# Side-chain replacements in a minibinder for ribosomal-protein-alanine N-acetyltransferase

A phenylalanine juts from a helix near the N-terminus of the target, a Lachnospiraceae ribosomal-protein-alanine N-acetyltransferase. It forms a hydrophobic patch with nearby leucines, bordered by an aspartate and, farther out, an acidic loop. The starting design, a 77-residue minibinder, laid its β-strands across this site.

Target sequence: MIIREMAFDDISQVAEIERENSLTPWDENGLLTYLLRNDTLFLVASDPFEGGETADEEDYVEPHIYGYIGLLMVPWEADITNITVRKEERNRGIGMRLLTEMIRRCPEHGVSVIHLEVRESGAPARHLYEKTGFKVDGIRKGYYTMPTEDAVLMTLRLPGAPEY

Starting binder: SLPPFLYLKKLEPVVKDGKTYLPFENFRRHPGKQKARVYALVIDADGNSAVEEIPMTEEELEALAREFEEEARRAEQ

Backbone model:
Amino acid sequence: MIIREMAFDDISQVAEIERENSLTPWDENGLLTYLLRNDTLFLVASDPFEGGETADEEDYVEPHIYGYIGLLMVPWEADITNITVRKEERNRGIGMRLLTEMIRRCPEHGVSVIHLEVRESGAPARHLYEKTGFKVDGIRKGYYTMPTEDAVLMTLRLPGAPEY
Amino acid sequence: SLPPFLYLKKLEPVVKDGKTYLPFENFRRHPGKQKARVYALVIDADGNSAVEEIPMTEEELEALAREFEEEARRAEQ
């Protein structure tokens, strides 16, 4: 399994993952629109490419996609939009690998402060973020709907982050 | 850095005749067989969208594949 930038050929599988895990999933063209923005970065967890030295174009097999992560950037800051792993692939450390690689790439894009929101009830996700160095910096009352729930605001500050 | 086998390069959006074009280059890298194609996500005034392939000659596509391969080599250094 490798972590790499999301490509056009990945969109159909990412849309499947969206449908499995979101109440309001993006369709393929919606995902592609978002991927094509100049202020976003998407990574996928995938199988290594299997094509051998003699693989023909007609024998191309799309690598399996295990999960993905999205980032929306505003100069020196960014928001993690989501981390999503296929239900059958959970508890294999894939979410941690996606998050760690996204954080590693942030300096390359001039990002030194990373934000996210998580449901107060989302303990597994909160533990993942805490392990990578995110810290709670606020609560937003009634932020989520269906059901109504507070958001925990978390921030990771990398070296070179400006002071408030 | 570029992925070893799949890559998407974002191109500048174009608005023409009430439609928005989000063009991109799609690369598939196989040892000895690189494939490049150019597409656009086309969004009309009603918000309907579809992916269209931008017509390119085989020579133009081969040139794009060579540029991609050269960029990938530099990124791996």

All structures and binding effects here came from computer models, with nothing measured. Each design was built on the running best and compared with it.

## Design 1: R28Y/H30F

Binder R28 formed a salt bridge with target D9 and touched Y60, while binder H30 lay against target F49 and Y60. The double replacement scored above the start and became the running best. The bridge was gone, but both new rings kept the aromatic contacts. Neither replacement could be credited alone.

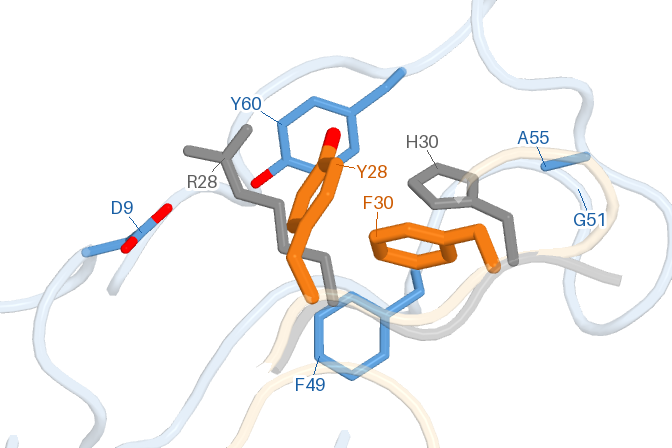
R28Y/H30F, with old side chains gray, new ones orange, and target residues including D9, F49 and Y60 blue. Each close-up shows one of several predicted models, with close polar atoms joined by dashes; the text counts only contacts that most of the models share.

## Design 2: L6R/Y28K/F30H

Binder L6 touched target A7, D9 and F49, and binder Y28 and F30 shared target Y60. Computed binding fell sharply. No reliable binding pose emerged, so the loss could not be traced to any one replacement.

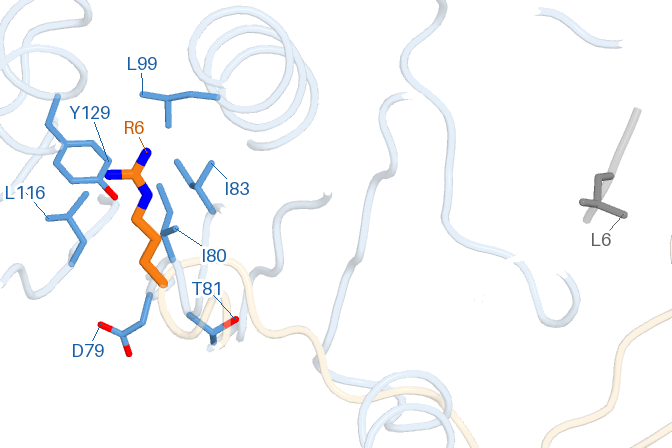
L6R, overlaid on the earlier pose, with target residues including D79, I80 and T81.

## Design 3: L6P/Y39K

The same loop leucine was replaced together with binder Y39, which rested on target F8. This design came out far behind in the prediction. P6 only grazed the target, K39 still reached target F8, and binder L22 lost target T33. Looser packing may have been responsible.

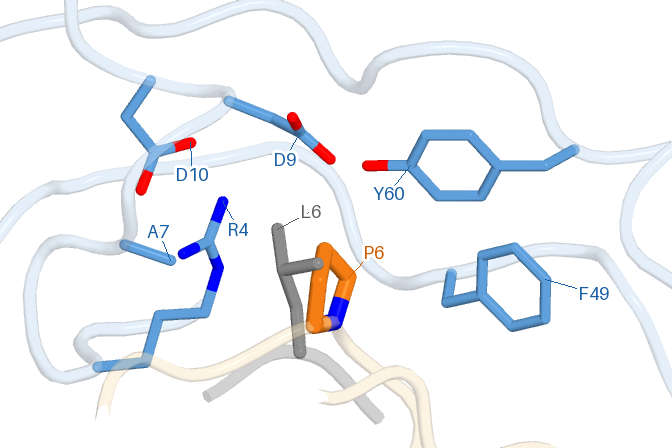
L6P among target residues including R4, A7, D9 and Y60.

## Design 4: Y39K

Here only the tyrosine lying on target F8 changed. The replacement was predicted to weaken binding. Lysine kept that contact, but binder N26 lost its hydrogen bond to target D9. A flexible, charged chain probably covers a phenyl ring less well than another ring does.

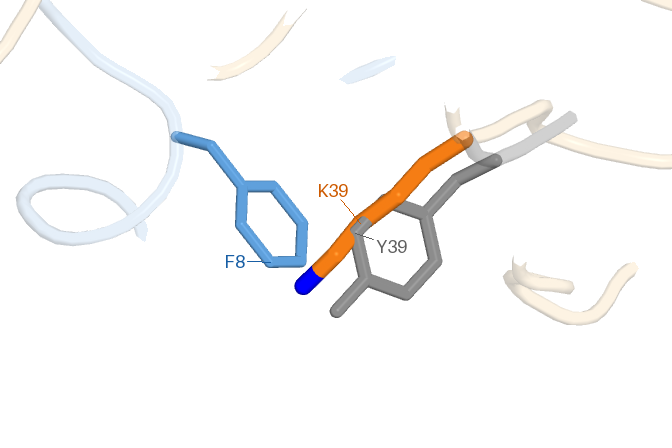
Y39K beside target F8.

## Design 5: Y28E

Binder Y28, on the third strand, leaned against target Y60. With glutamate there, the modelled interface deteriorated badly. The new carboxylate sat close to target D9, which lost its hydrogen bond from binder N26. Repulsion between like charges was the likely cause.

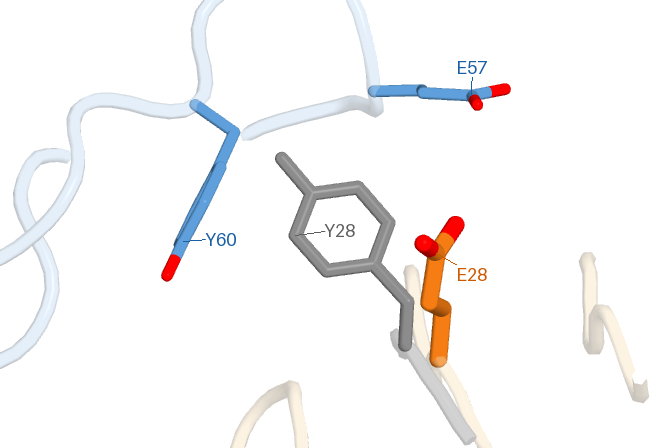
Y28E with target E57 and Y60.

## Design 6: F24R

Binder F24 nestled against target F8, L32 and L36, in the middle of the hydrophobic patch. Arginine scored far below it, and the binder could not be placed with confidence. Burying a charge among nonpolar side chains presumably cost too much.

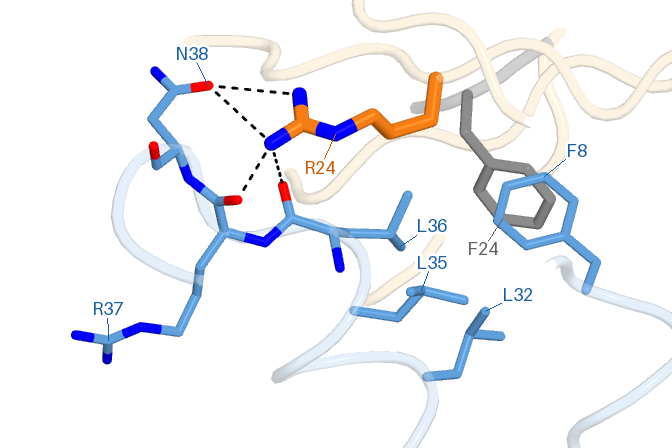
F24R with target residues including F8, L32 and L36.

## Design 7: F24L

The same ring, spanning target F8, L32 and L36, gave way to leucine. Computed binding again dropped steeply, leaving no dependable pose. Since leucine is also nonpolar, the position seems to need phenylalanine's size or flat shape as well as its hydrophobicity.

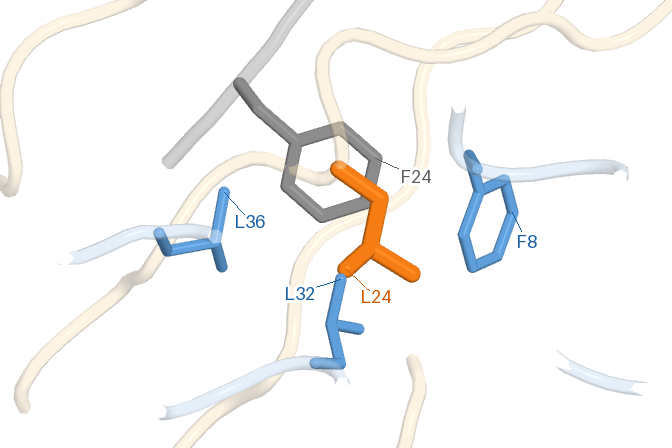
F24L, overlaid on the earlier pose, with target F8, L32 and L36.

## Design 8: S1A/Y28L/L41A

Binder S1 had no lasting contact, Y28 touched target Y60, and L41 covered target N29, L32 and T33. The combination came out behind in the prediction. A1 stayed free and L28 still met target Y60, but A41 hardly reached the target helix. That lost packing was a plausible cause, though it was not isolated.

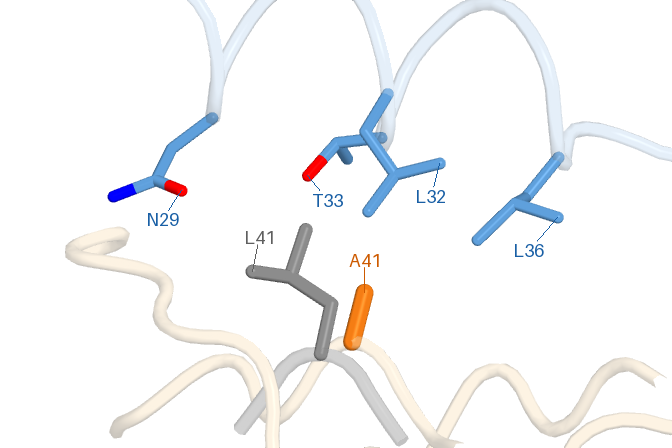
L41A facing target N29, L32, T33 and L36.

## Design 9: L41N

Asparagine, similar in size but polar, replaced the leucine over target N29, L32 and T33. The design scored far below the running best. N41 touched target L32 and hydrogen-bonded to T33, while binder L8 lost target L36 and binder Y39 lost target F8. The new bond apparently could not repay the lost nonpolar packing.

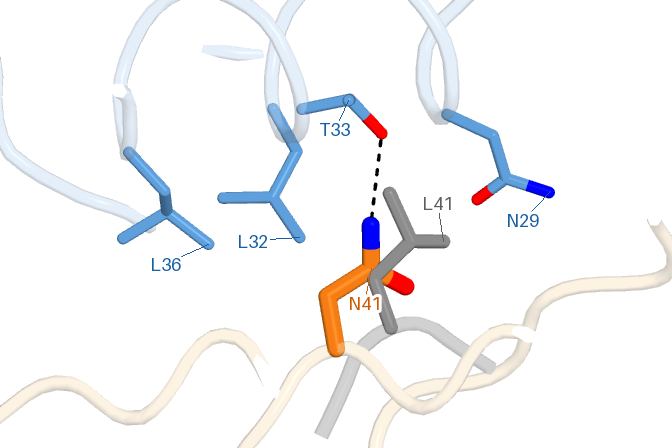
L41N with target N29, L32, T33 and L36.

## Design 10: L41Q/S49D

Binder L41 sat on the target helix, and S49, on the adjacent strand, hydrogen-bonded to target N29. Replacing both was predicted to weaken binding greatly. No trustworthy pose remained. The result fitted a need for nonpolar bulk at position 41, although the aspartate may have contributed.

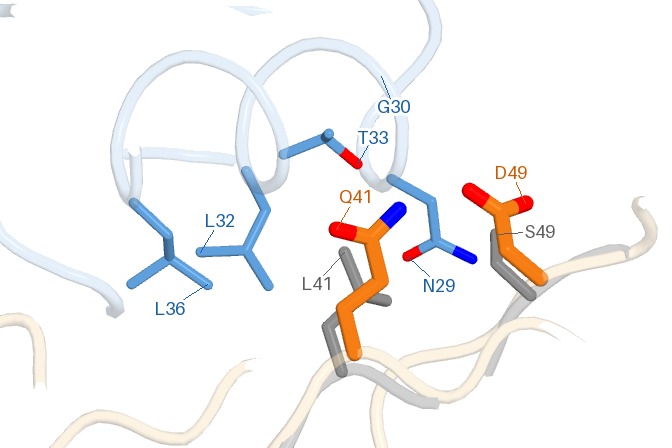
L41Q/S49D, overlaid on the earlier pose, with target residues including N29, L32 and T33.

## Design 11: L6P

The loop leucine touching target A7, D9 and F49 was now replaced alone. The modelled interface improved, making this the running best. P6 settled against target R4, A7 and D9, and binder N26 traded packing on target F8 for a hydrogen bond to its backbone. Proline may have steadied the loop, a benefit hidden when Y39K accompanied it.

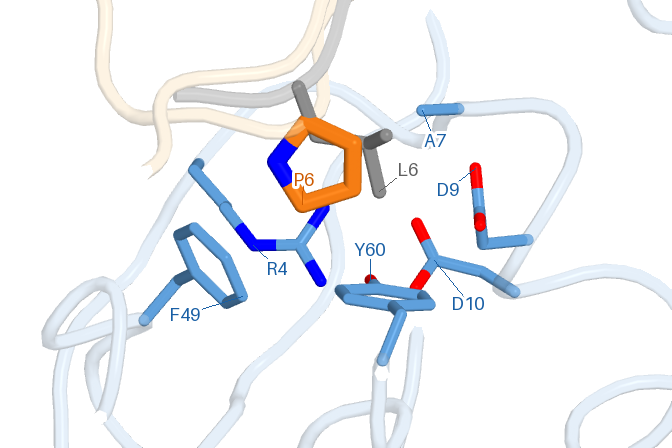
L6P with target residues including R4, A7, D9 and F49.

## Design 12: F5K

Binder F5 only brushed target R4 and F49. Computed binding went down sharply with lysine. K5 touched target F49, but binder P6 lost target R4, and binder N26 lost its hydrogen bonds to target F8 and D9. The phenylalanine may have helped position other interface residues.

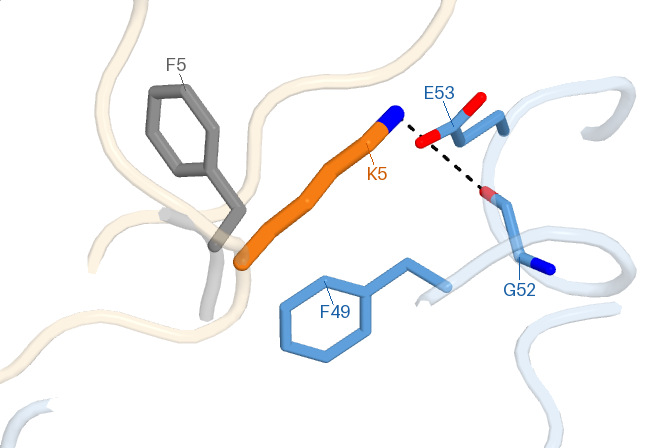
F5K near target F49, G52 and E53.

## Design 13: N26Q

Binder N26 hydrogen-bonded to target D9 and the backbone of F8. Glutamine scored about level with it and was not kept. The longer amide held the backbone bond and gained packing on target F8, perhaps offsetting the lost bond to D9.

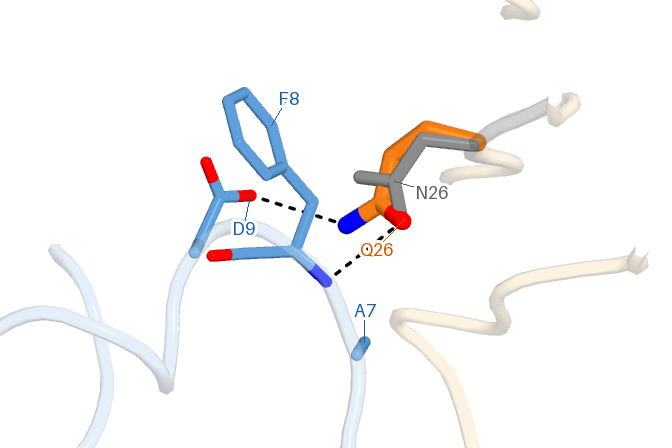
N26Q beside target A7, F8 and D9.

## Design 14: P23V

Binder P23, on the third strand, made no persistent target contact. The valine version came out behind in the prediction. V23 was also out of contact, yet binder P6 and N26 lost target D9, and binder K35 lost target E57. An altered strand shape could explain such distant effects.

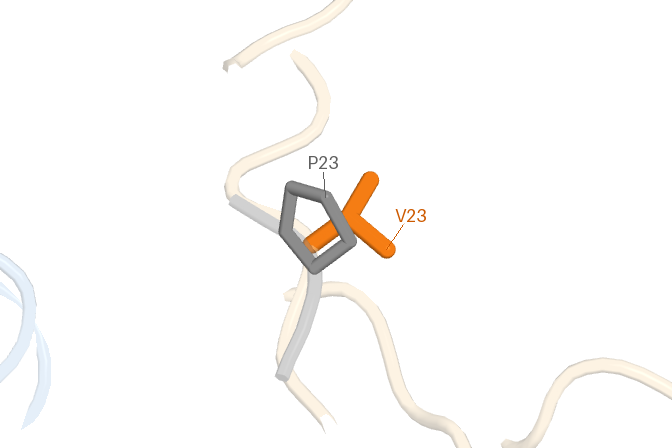
P23V, with no target residue close enough to draw.

## Design 15: Y28R/E58D/L64I

Binder Y28 hydrogen-bonded to target D9 and touched Y60, whereas E58 and L64, in the binder's helix, had no stable contacts. Computed binding went up, and all three replacements entered the running best. R28 restored the salt bridge to target D9 while still lying on Y60. That charge pairing was the likeliest reason, but the helix replacements were not tested separately.

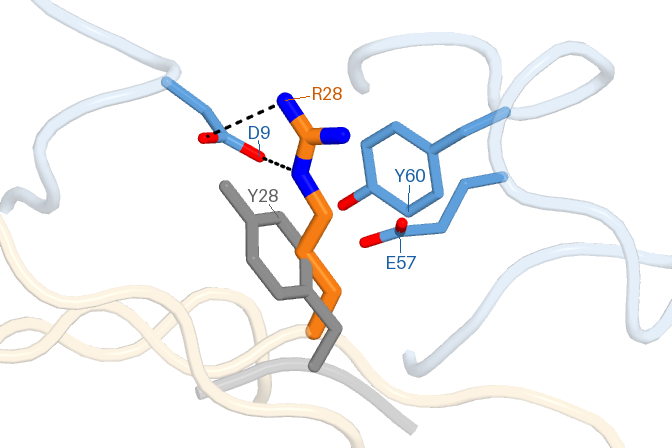
Y28R with target D9, E57 and Y60.

## Design 16: P31G

Binder P31 rested against E53 and T54 in the target's acidic loop. The prediction was essentially unchanged, so proline stayed. Glycine formed a backbone-to-backbone hydrogen bond with target T54, which may have balanced the lost packing.

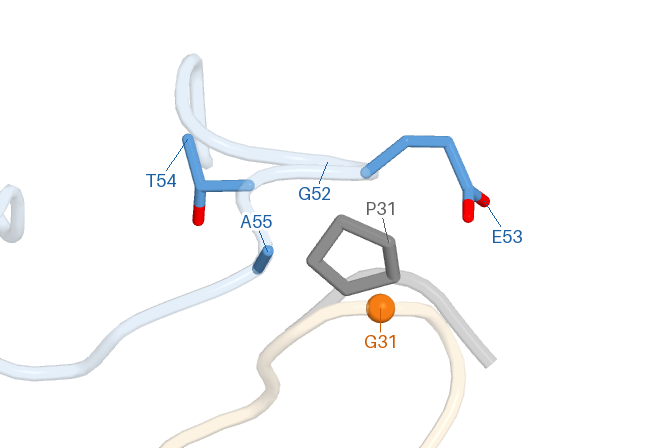
P31G along target G52, E53, T54 and A55.

## Design 17: P4F/F30Y

Binder P4 touched target R4, and F30 now lay along target A55, D56, E57 and Y60. The modelled interface deteriorated. F4 met target F49 instead, Y30 lost target A55, and binder N26 lost its bond to the backbone of target F8. Either larger side chain might have shifted the fit.

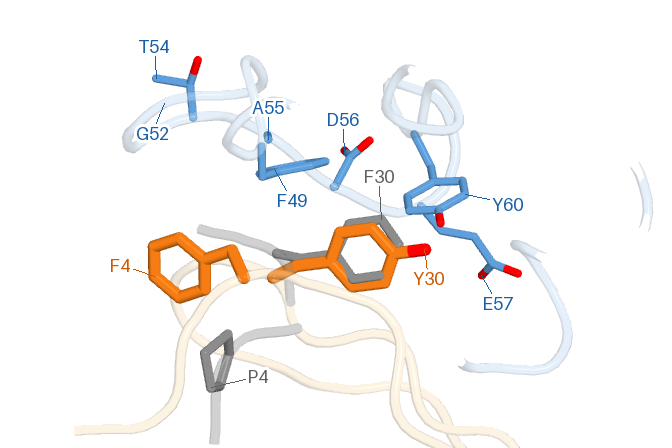
P4F/F30Y with target residues including F49, D56, E57 and Y60.

## Design 18: Y39W/A50H

Binder Y39 covered target F8, and A50 skimmed target N29. The pair scored about the same as the running best and was not carried forward. Both contacts persisted, suggesting that position 39 accepts another aromatic ring more readily than lysine.

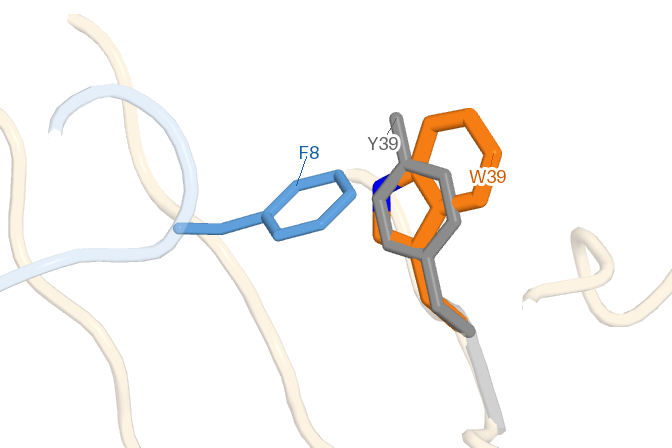
Y39W against target F8.

## The resulting binder

Design 15 was the best overall and scored far above the start, with a confidently predicted interface. It carried L6P/H30F/E58D/L64I, position 28 having returned to arginine.

Final binder: SLPPFPYLKKLEPVVKDGKTYLPFENFRRFPGKQKARVYALVIDADGNSAVEEIPMTDEELEAIAREFEEEARRAEQ

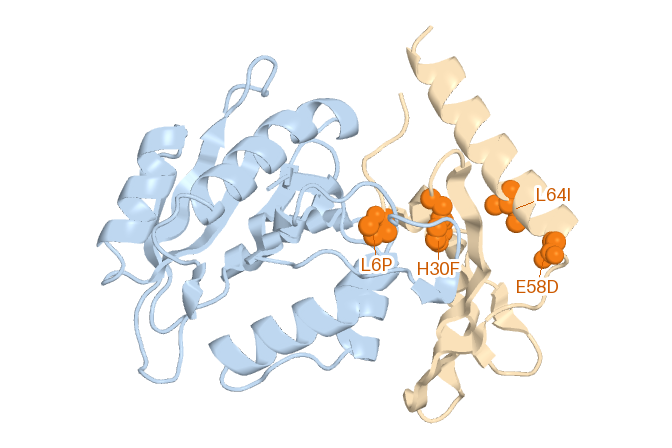
The final complex, with the target pale blue, the binder pale orange and side chains that differ from the start as orange spheres.

## What this target wants from a binder

The predictions favored nonpolar cover for the patch around target F8, L32 and L36: phenylalanine at binder position 24, leucine at 41 and an aromatic ring at 39. Binder L8, L22 and V51 completed that cover, while K10 and S49 supplied hydrogen bonds, though none of these was tested alone.

Toward the acidic edge, they favored an amide at binder position 26, arginine at 28 facing target D9, and phenylalanine at 30 against target Y60, although the last two were only introduced in combinations. Proline suited positions 6 and 23, possibly by fixing the backbone's shape.

The predictions argued against an acid near target D9, a charged or smaller residue at binder position 24, a polar one at 41, and lysine at 5 or 39. As binder F5 and P23 showed, sparse contact with the target did not make a residue safe to replace.